The lipocalin-like domain-containing protein from Flavobterium presents a site of mixed chemistry. Aromatic and aliphatic side chains lie among charged residues and polar backbone groups, so a binder has to cover greasy surface while replacing the hydrogen bonds that polar groups would otherwise make with water.

Target sequence: MKSKILLLMLIFILFSCKKRDELGLTNPKKKWVYYDSDNKFDKDSSEFITYLKFDNNGKCVNYFFNGNQYNAYMEWEFTKSDSILKISDNKFLITKIYNDSILMKDLKYNRKVKFLNWNILEK

Starting minibinder, 77 residues: MEEILKDLGLDKDPEIIEAVKKFKNASTETFKEARKELIDLIKKKAEEKGYKEGPNFYLFQIAGFMNNIIFQADKKQ

A model of the two together, with the target as the first chain:
């Protein structure tokens, strides 16, 4: 009984550790601000924005600056073969990946958008 | 934001139009209340139109437009 449970737990741990987020979205230190790519981020406005957190279980949540939840969780999935990030029912074509920003095209509204890691602005 | 509100059938609703204007013109002291009122109004109107579990994806997109507006307001033209 205990050895089978321990083995199953070990298998789940190993499987989870081998899965990698190629976009770097799930890093627990990163807070991803979503906005139009042509807009210039202003760090002095930081207390008024929202940001996303992504987890390894395919869920993401938008938060207010103070950490209170803005909306219910959404499901997300990235498909490397076509460079599509899906969040809920919307698809984003990933165009560029940097350590602290991800550029993409919103395929529903035909807009250039980005995620910017908030933590580079917390100083 | 207009395209998102249009998809919800709310882009010409006078209460929504006024709430968006109030949010765009909000001060640092009134910003959080104006944002909450706009979000709550969108949820309410969307539920009345049959989006019974709330428009979670549309709220995500609205958050992006709110971030855009906040950055533009801070630059003050």
């Amino acid at each position: 009984m205990k050895s089978k449970i321990l083995l199953l737990m070990l298998i789940f741990i190993l499987f989870s550790c081998k899965k990698r987020d190629e976009l770097g979205l799930t890093n627990p230190k990163k807070k991803w601000v979503y906005y139009d790519s042509d807009n210039k981020f202003d760090k002095d406005s930081s207390e008024f924005i929202t940001y996303l957190k992504f987890d390894n279980n395919g869920k993401c949540v938008n938060y207010f600056f103070n950490g209170n939840q803005y909306n219910a969780y959404m499901e997300w999935e990235f498909t490397k073969s076509d460079s599509i990030l899906k969040i809920s029912d919307n698809k984003f074509l990933i165009t560029k990946i940097y350590n602290d920003s991800i550029l993409m095209k919103d395929l529903k509204y035909n807009r250039k958008v980005k995620f910017l890691n908030w933590n580079i602005l917390e100083k | 934001m207009e395209e998102i509100l249009k998809d919800l059938g709310l882009d010409k609703d006078p209460e929504i139009i006024e709430a968006v204007k109030k949010f765009k013109n909000a001060s640092t002291e009134t910003f959080k209340e104006a944002r909450k009122e706009l979000i709550d109004l969108i949820k309410k109107k969307a539920e009345e139109k049959g989006y019974k579990e709330g428009p979670n994806f549309y709220l995500f997109q609205i958050a992006g437009f709110m971030n855009n507006i906040i950055f533009q307001a801070d630059k003050k033209q």

All structures and the effects of all changes were inferred from computational predictions, not measured.

## Candidate 1: position 63

Relative to the starting design, A to L at position 63 greatly weakened the predicted association. The alanine, in the binder's fourth helix, had rested against target Y70. Leucine gave no reliable bound arrangement, perhaps for lack of room.

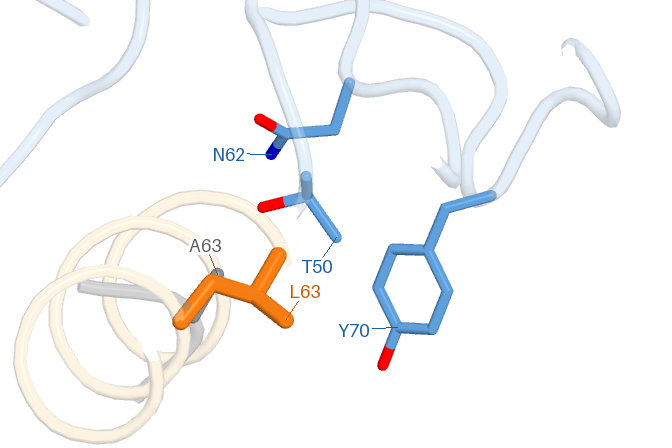
A to L at position 63, with the old side chain gray, the new one orange and target T50, N62 and Y70 blue. Here and below, any dashes link polar atoms that lie close in one sampled model; the text follows the consensus of the predictions, so the two can differ.

## Candidate 2: positions 31, 61 and 67

Judged against the start, F to I at position 31, Q to Y at 61 and N to F at 67 conferred much poorer predicted binding. Binder F31 had touched target F48, while Q61 and N67 had supplied hydrogen bonds. The variant could not be placed confidently, and no single change could be blamed.

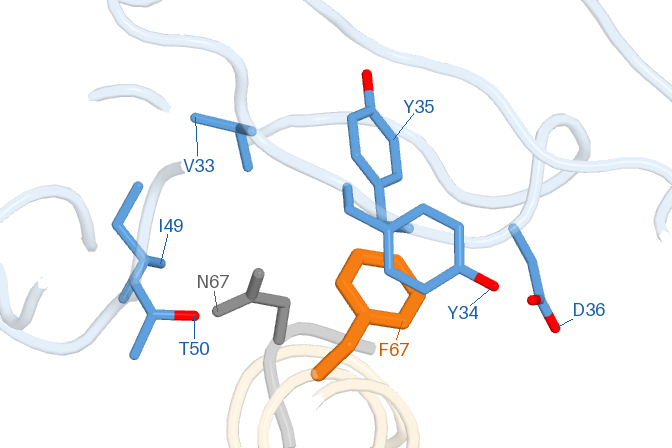
N to F at position 67, overlaid on the earlier pose near target Y34, I49 and T50.

## Candidate 3: position 31

With F to M at position 31, the modelled interaction was reinforced. Both side chains reached from the third helix to target F48, and flexible methionine may have fitted better. Elsewhere, binder F60 gained target F115, and binder N56 traded target A72 for M74. This became the best design so far.

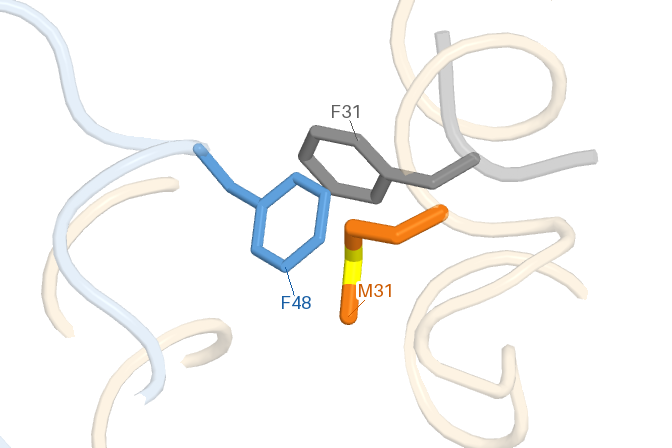
F to M at position 31, beside target F48.

## Candidate 4: positions 56 and 60

Compared with that design, N to K at position 56 and F to E at 60 sharply weakened the predicted association, leaving no credible complex. Binder N56 had touched target M74, and binder F60 had occupied a pocket including target Y34, L52, M74, I87 and F92. Burying a carboxylate there was probably costly, although the changes were not separated.

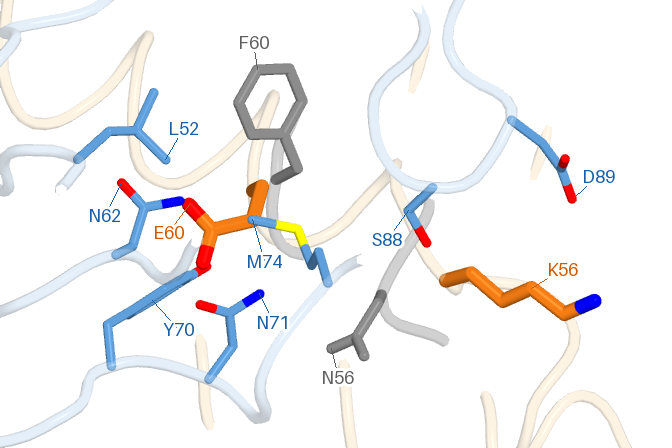
F to E at position 60 and N to K at 56, overlaid on the earlier pose near target L52, M74 and S88.

## Candidate 5: positions 28, 57 and 61

T to K at position 28, F to G at 57 and Q to S at 61 together conferred improved predicted binding. Binder K28 kept the contact with target F48. Glycine gave up packing against target D89, N90 and K108, and its backbone bonded to D89. Serine retained only glutamine's hydrogen bond to target N90. Smaller residues may have seated the fourth helix better, but none was tested alone. All three were carried forward.

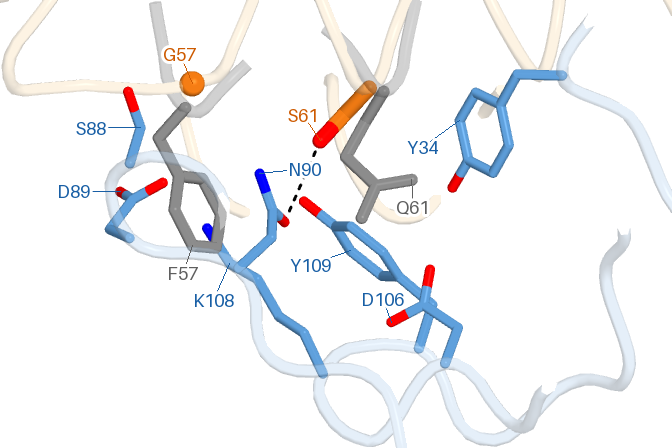
Q to S at position 61 and F to G at 57, near target D89, N90 and K108.

## Candidate 6: positions 61 and 74

Owing to S to T at position 61 and D to F at 74, the computed interaction was reinforced. Threonine preserved the hydrogen bond to target N90. Binder D74 had sat near the like charge of target D42, whereas phenylalanine lay against target S45 and F48. Exchanging repulsion for packing plausibly helped, though threonine may have contributed. Both changes were kept.

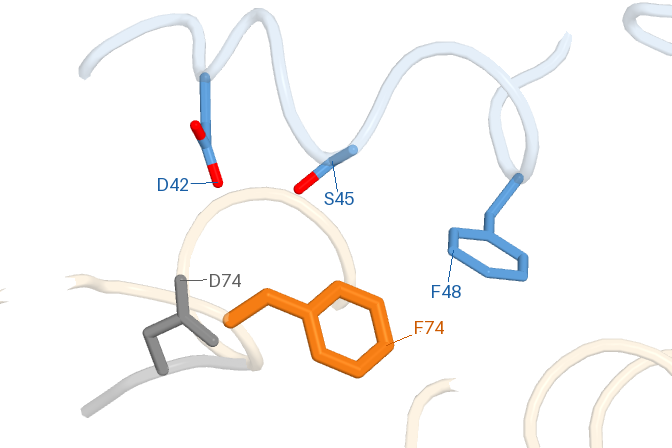
D to F at position 74, with target D42, S45 and F48.

## Candidate 7: position 60

Relative to the best design so far, F to W at position 60 greatly weakened the predicted association. Tryptophan stayed in the pocket and hydrogen-bonded to target N90, but lost target F115, while binder E53 let go of target A72. The larger ring may have disturbed the surrounding fit.

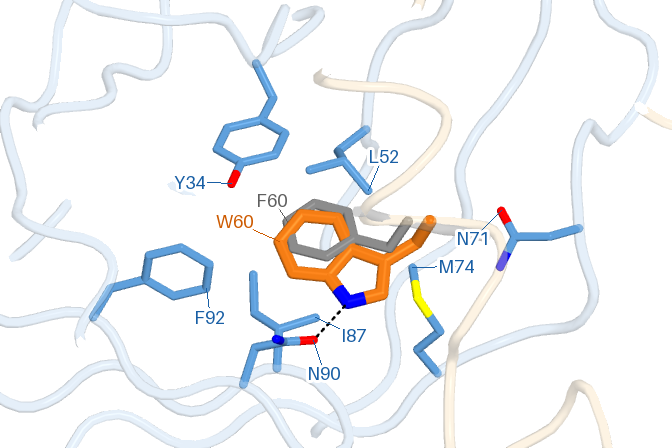
F to W at position 60, among target Y34, L52, M74, I87, N90 and F92.

## Candidate 8: positions 59, 67 and 71

L to Y at position 59, N to E at 67 and F to Y at 71 conferred severely diminished binding in the model. The binder shifted: residue 59 left target Y70 and N71, residue 67 lost its bonds to the target backbone, and residue 71 left target V33, Y35 and F41 while hydrogen-bonding to D42. The new polar contacts apparently did not compensate.

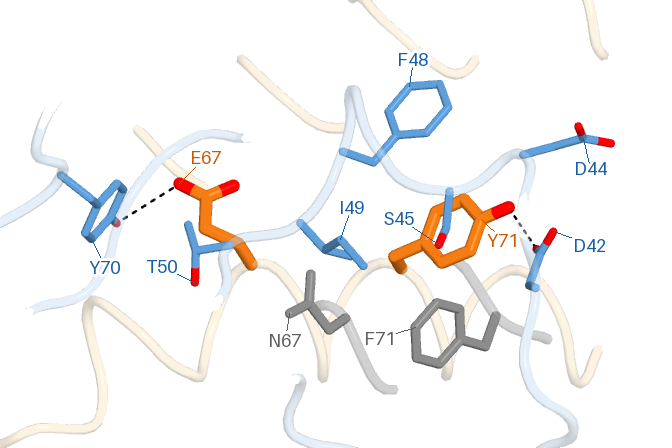
F to Y at position 71 and N to E at 67, with the old binder overlaid on the new pose near target D42, T50 and Y70.

## Candidate 9: position 67

With N to I at position 67, the predicted interaction was badly undermined, and no dependable pose emerged. Asparagine had hydrogen-bonded to the backbone of target Y34 and T50. Isoleucine is similar in size but its side chain cannot make those bonds, suggesting that the amide mattered.

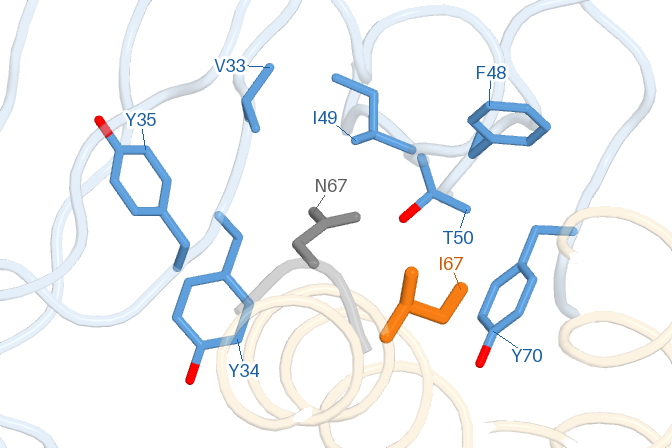
N to I at position 67, overlaid on the earlier pose near target Y34, I49 and T50.

## Candidate 10: positions 3 and 66

E to Q at position 3 and M to W at 66 left the predicted association far weaker than in the best design so far. Glutamine still touched target Y109 but lost the salt bridge to target R111. Tryptophan kept methionine's contact with target Y70 and bonded to the backbone of target F48. Lost charge pairing, added bulk or both could have been responsible.

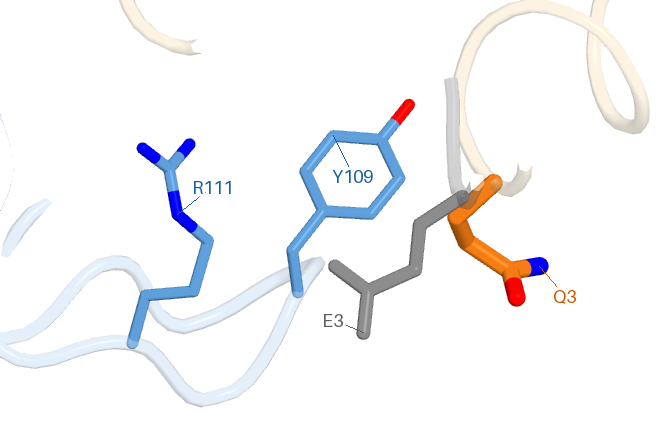
E to Q at position 3, with target Y109 and R111.

## Candidate 11: positions 56, 57 and 67

N to D at position 56, G to N at 57 and N to Q at 67 conferred much poorer expected binding. The aspartate met target Y73 and M74, and the new asparagine bonded to target D89. Glutamine held target T50 but lost the backbone of Y34, hinting that the amide's reach also mattered.

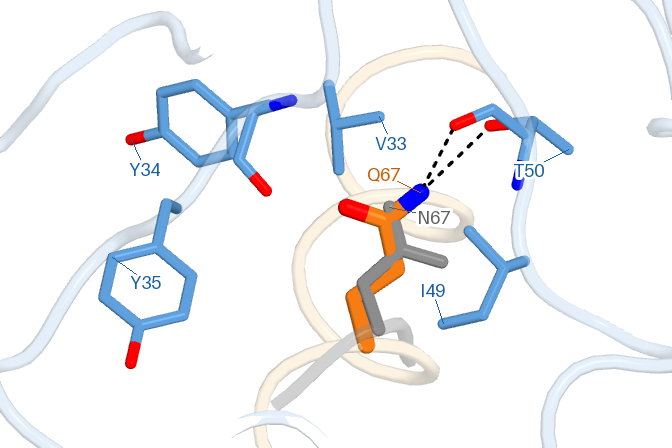
N to Q at position 67, with target Y34, I49 and T50.

## Candidate 12: positions 56, 70 and 71

After N to I at position 56, I to F at 70 and F to L at 71, the modelled interaction was severely undermined. Binder N56 had only grazed the target, but I70 had packed against target F48 and I49, and F71 against target V33, Y35 and F41. Reshaping that hydrophobic pair may explain why no convincing complex was predicted.

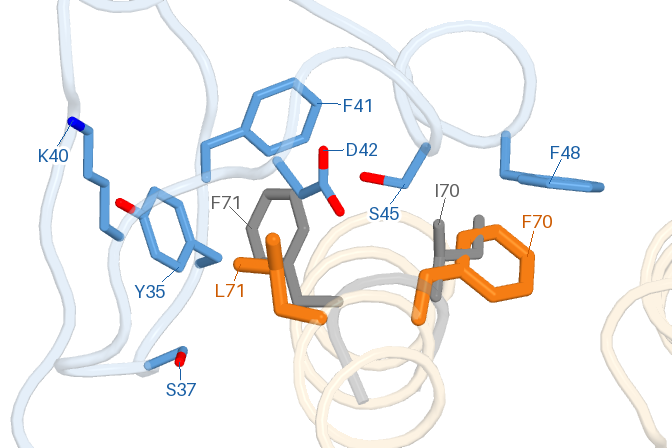
F to L at position 71 and I to F at 70, near target Y35, F41 and F48.

## Candidate 13: positions 57 and 71

Against the best design so far, G to S at position 57 and F to L at 71 greatly weakened the computed association. Serine hydrogen-bonded to target D89 and N90. Leucine kept target Y35 and F41 but no longer reached V33, D42 or I49. It may have underfilled this patch, although serine could also have moved the helix.

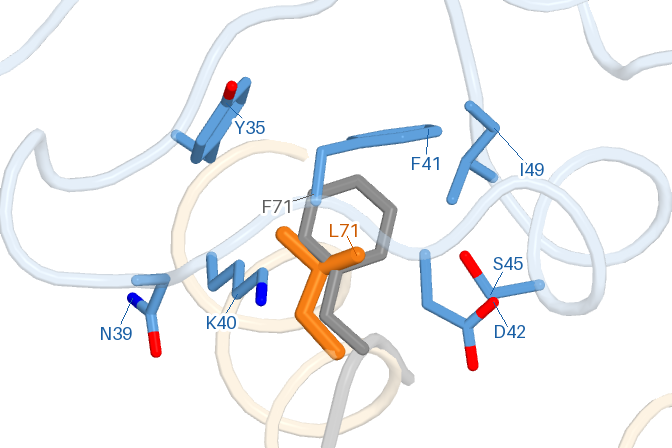
F to L at position 71, with target Y35, F41 and I49.

## Candidate 14: positions 3, 32 and 67

E to R at position 3, K to A at 32 and N to F at 67 conferred sharply diminished predicted binding, with no trustworthy placement. The replaced residues had formed salt bridges to target R111 and E47 and hydrogen bonds to the target backbone. Any of those losses could have contributed.

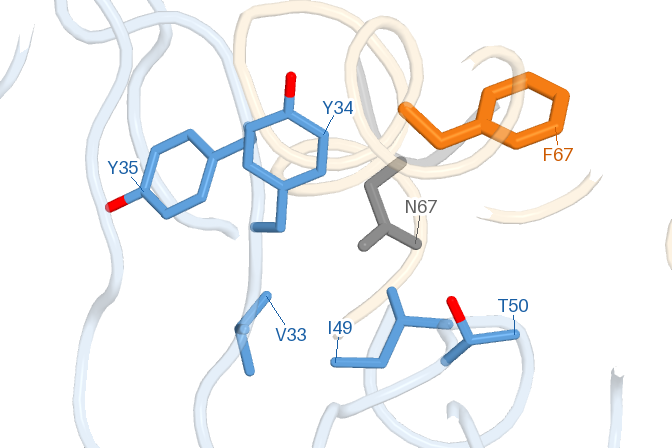
N to F at position 67, overlaid on the earlier pose beside target V33, Y34 and T50.

## Candidate 15: positions 4, 55 and 71

With I to D at position 4, P to T at 55 and F to K at 71, the predicted interaction was heavily undermined and the pose became uncertain. Binder P55 had been peripheral, but I4 had leaned on target Y109 and binder F71 had covered a largely hydrophobic patch. Charges probably suited neither spot.

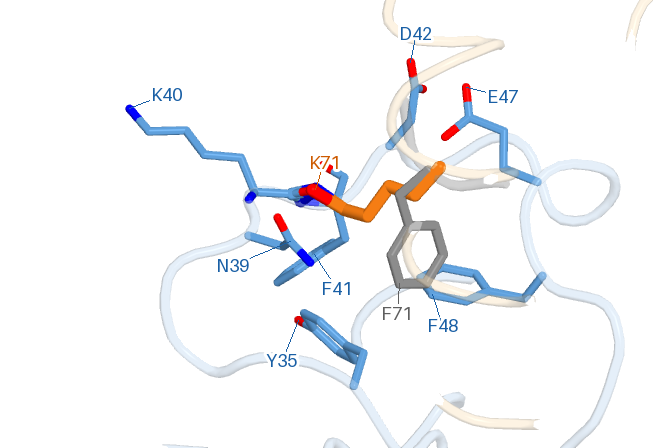
F to K at position 71, near target Y35, F41 and D42.

## Candidate 16: position 65

Relative to the best design so far, F to H at position 65 did not appreciably alter the predicted association. Both rings lay against target R111, suggesting that either flat side chain served. The change was not kept.

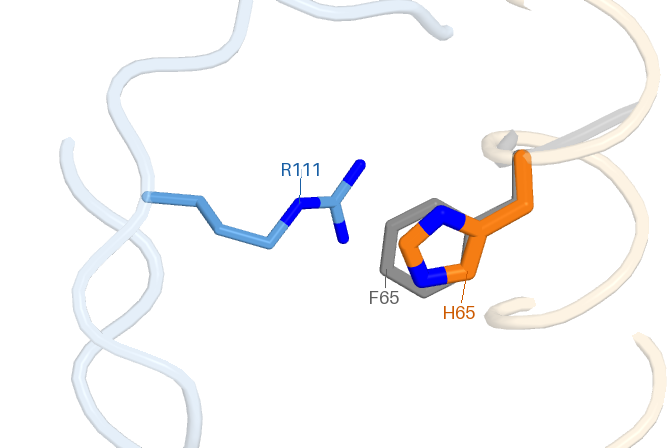
F to H at position 65, beside target R111.

## What the predictions favored

Candidate 6 was the best overall, with far better predicted binding than the start. It carried K28, M31, G57, T61 and F74.

Final sequence: MEEILKDLGLDKDPEIIEAVKKFKNASKETMKEARKELIDLIKKKAEEKGYKEGPNGYLFTIAGFMNNIIFQAFKKQ

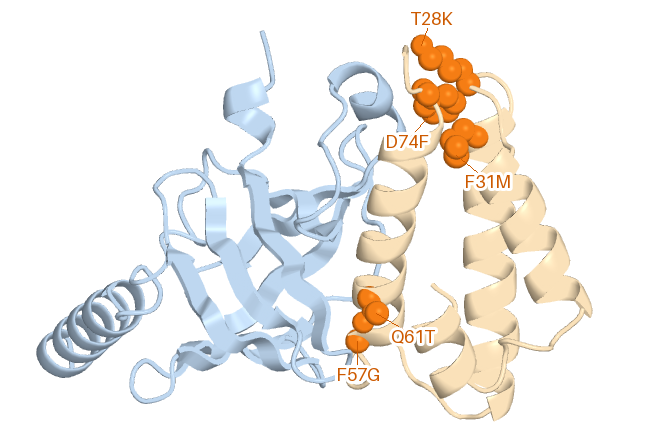
The final complex, with the target pale blue, the binder pale orange and side chains that differ from the start as orange spheres.

The predictions favored an interface carried by the binder's fourth helix, with phenylalanine at 60 in the hydrophobic pocket, a small residue at 63 against target Y70, and asparagine at 67 bonding to the target backbone. Single changes supported each of these. Phenylalanine at 71 also appeared important, although it was only replaced alongside other residues.

Around this core, the models preferred methionine at 31 and accepted either ring tried at 65. Less certainly, grouped changes favored glycine at 57, a small hydroxyl side chain at 61, phenylalanine at 74 and a retained glutamate at 3. The predictions argued against extra bulk at 60 or 63, charges in the hydrophobic patches, an acid near target D42 and replacing binder N67.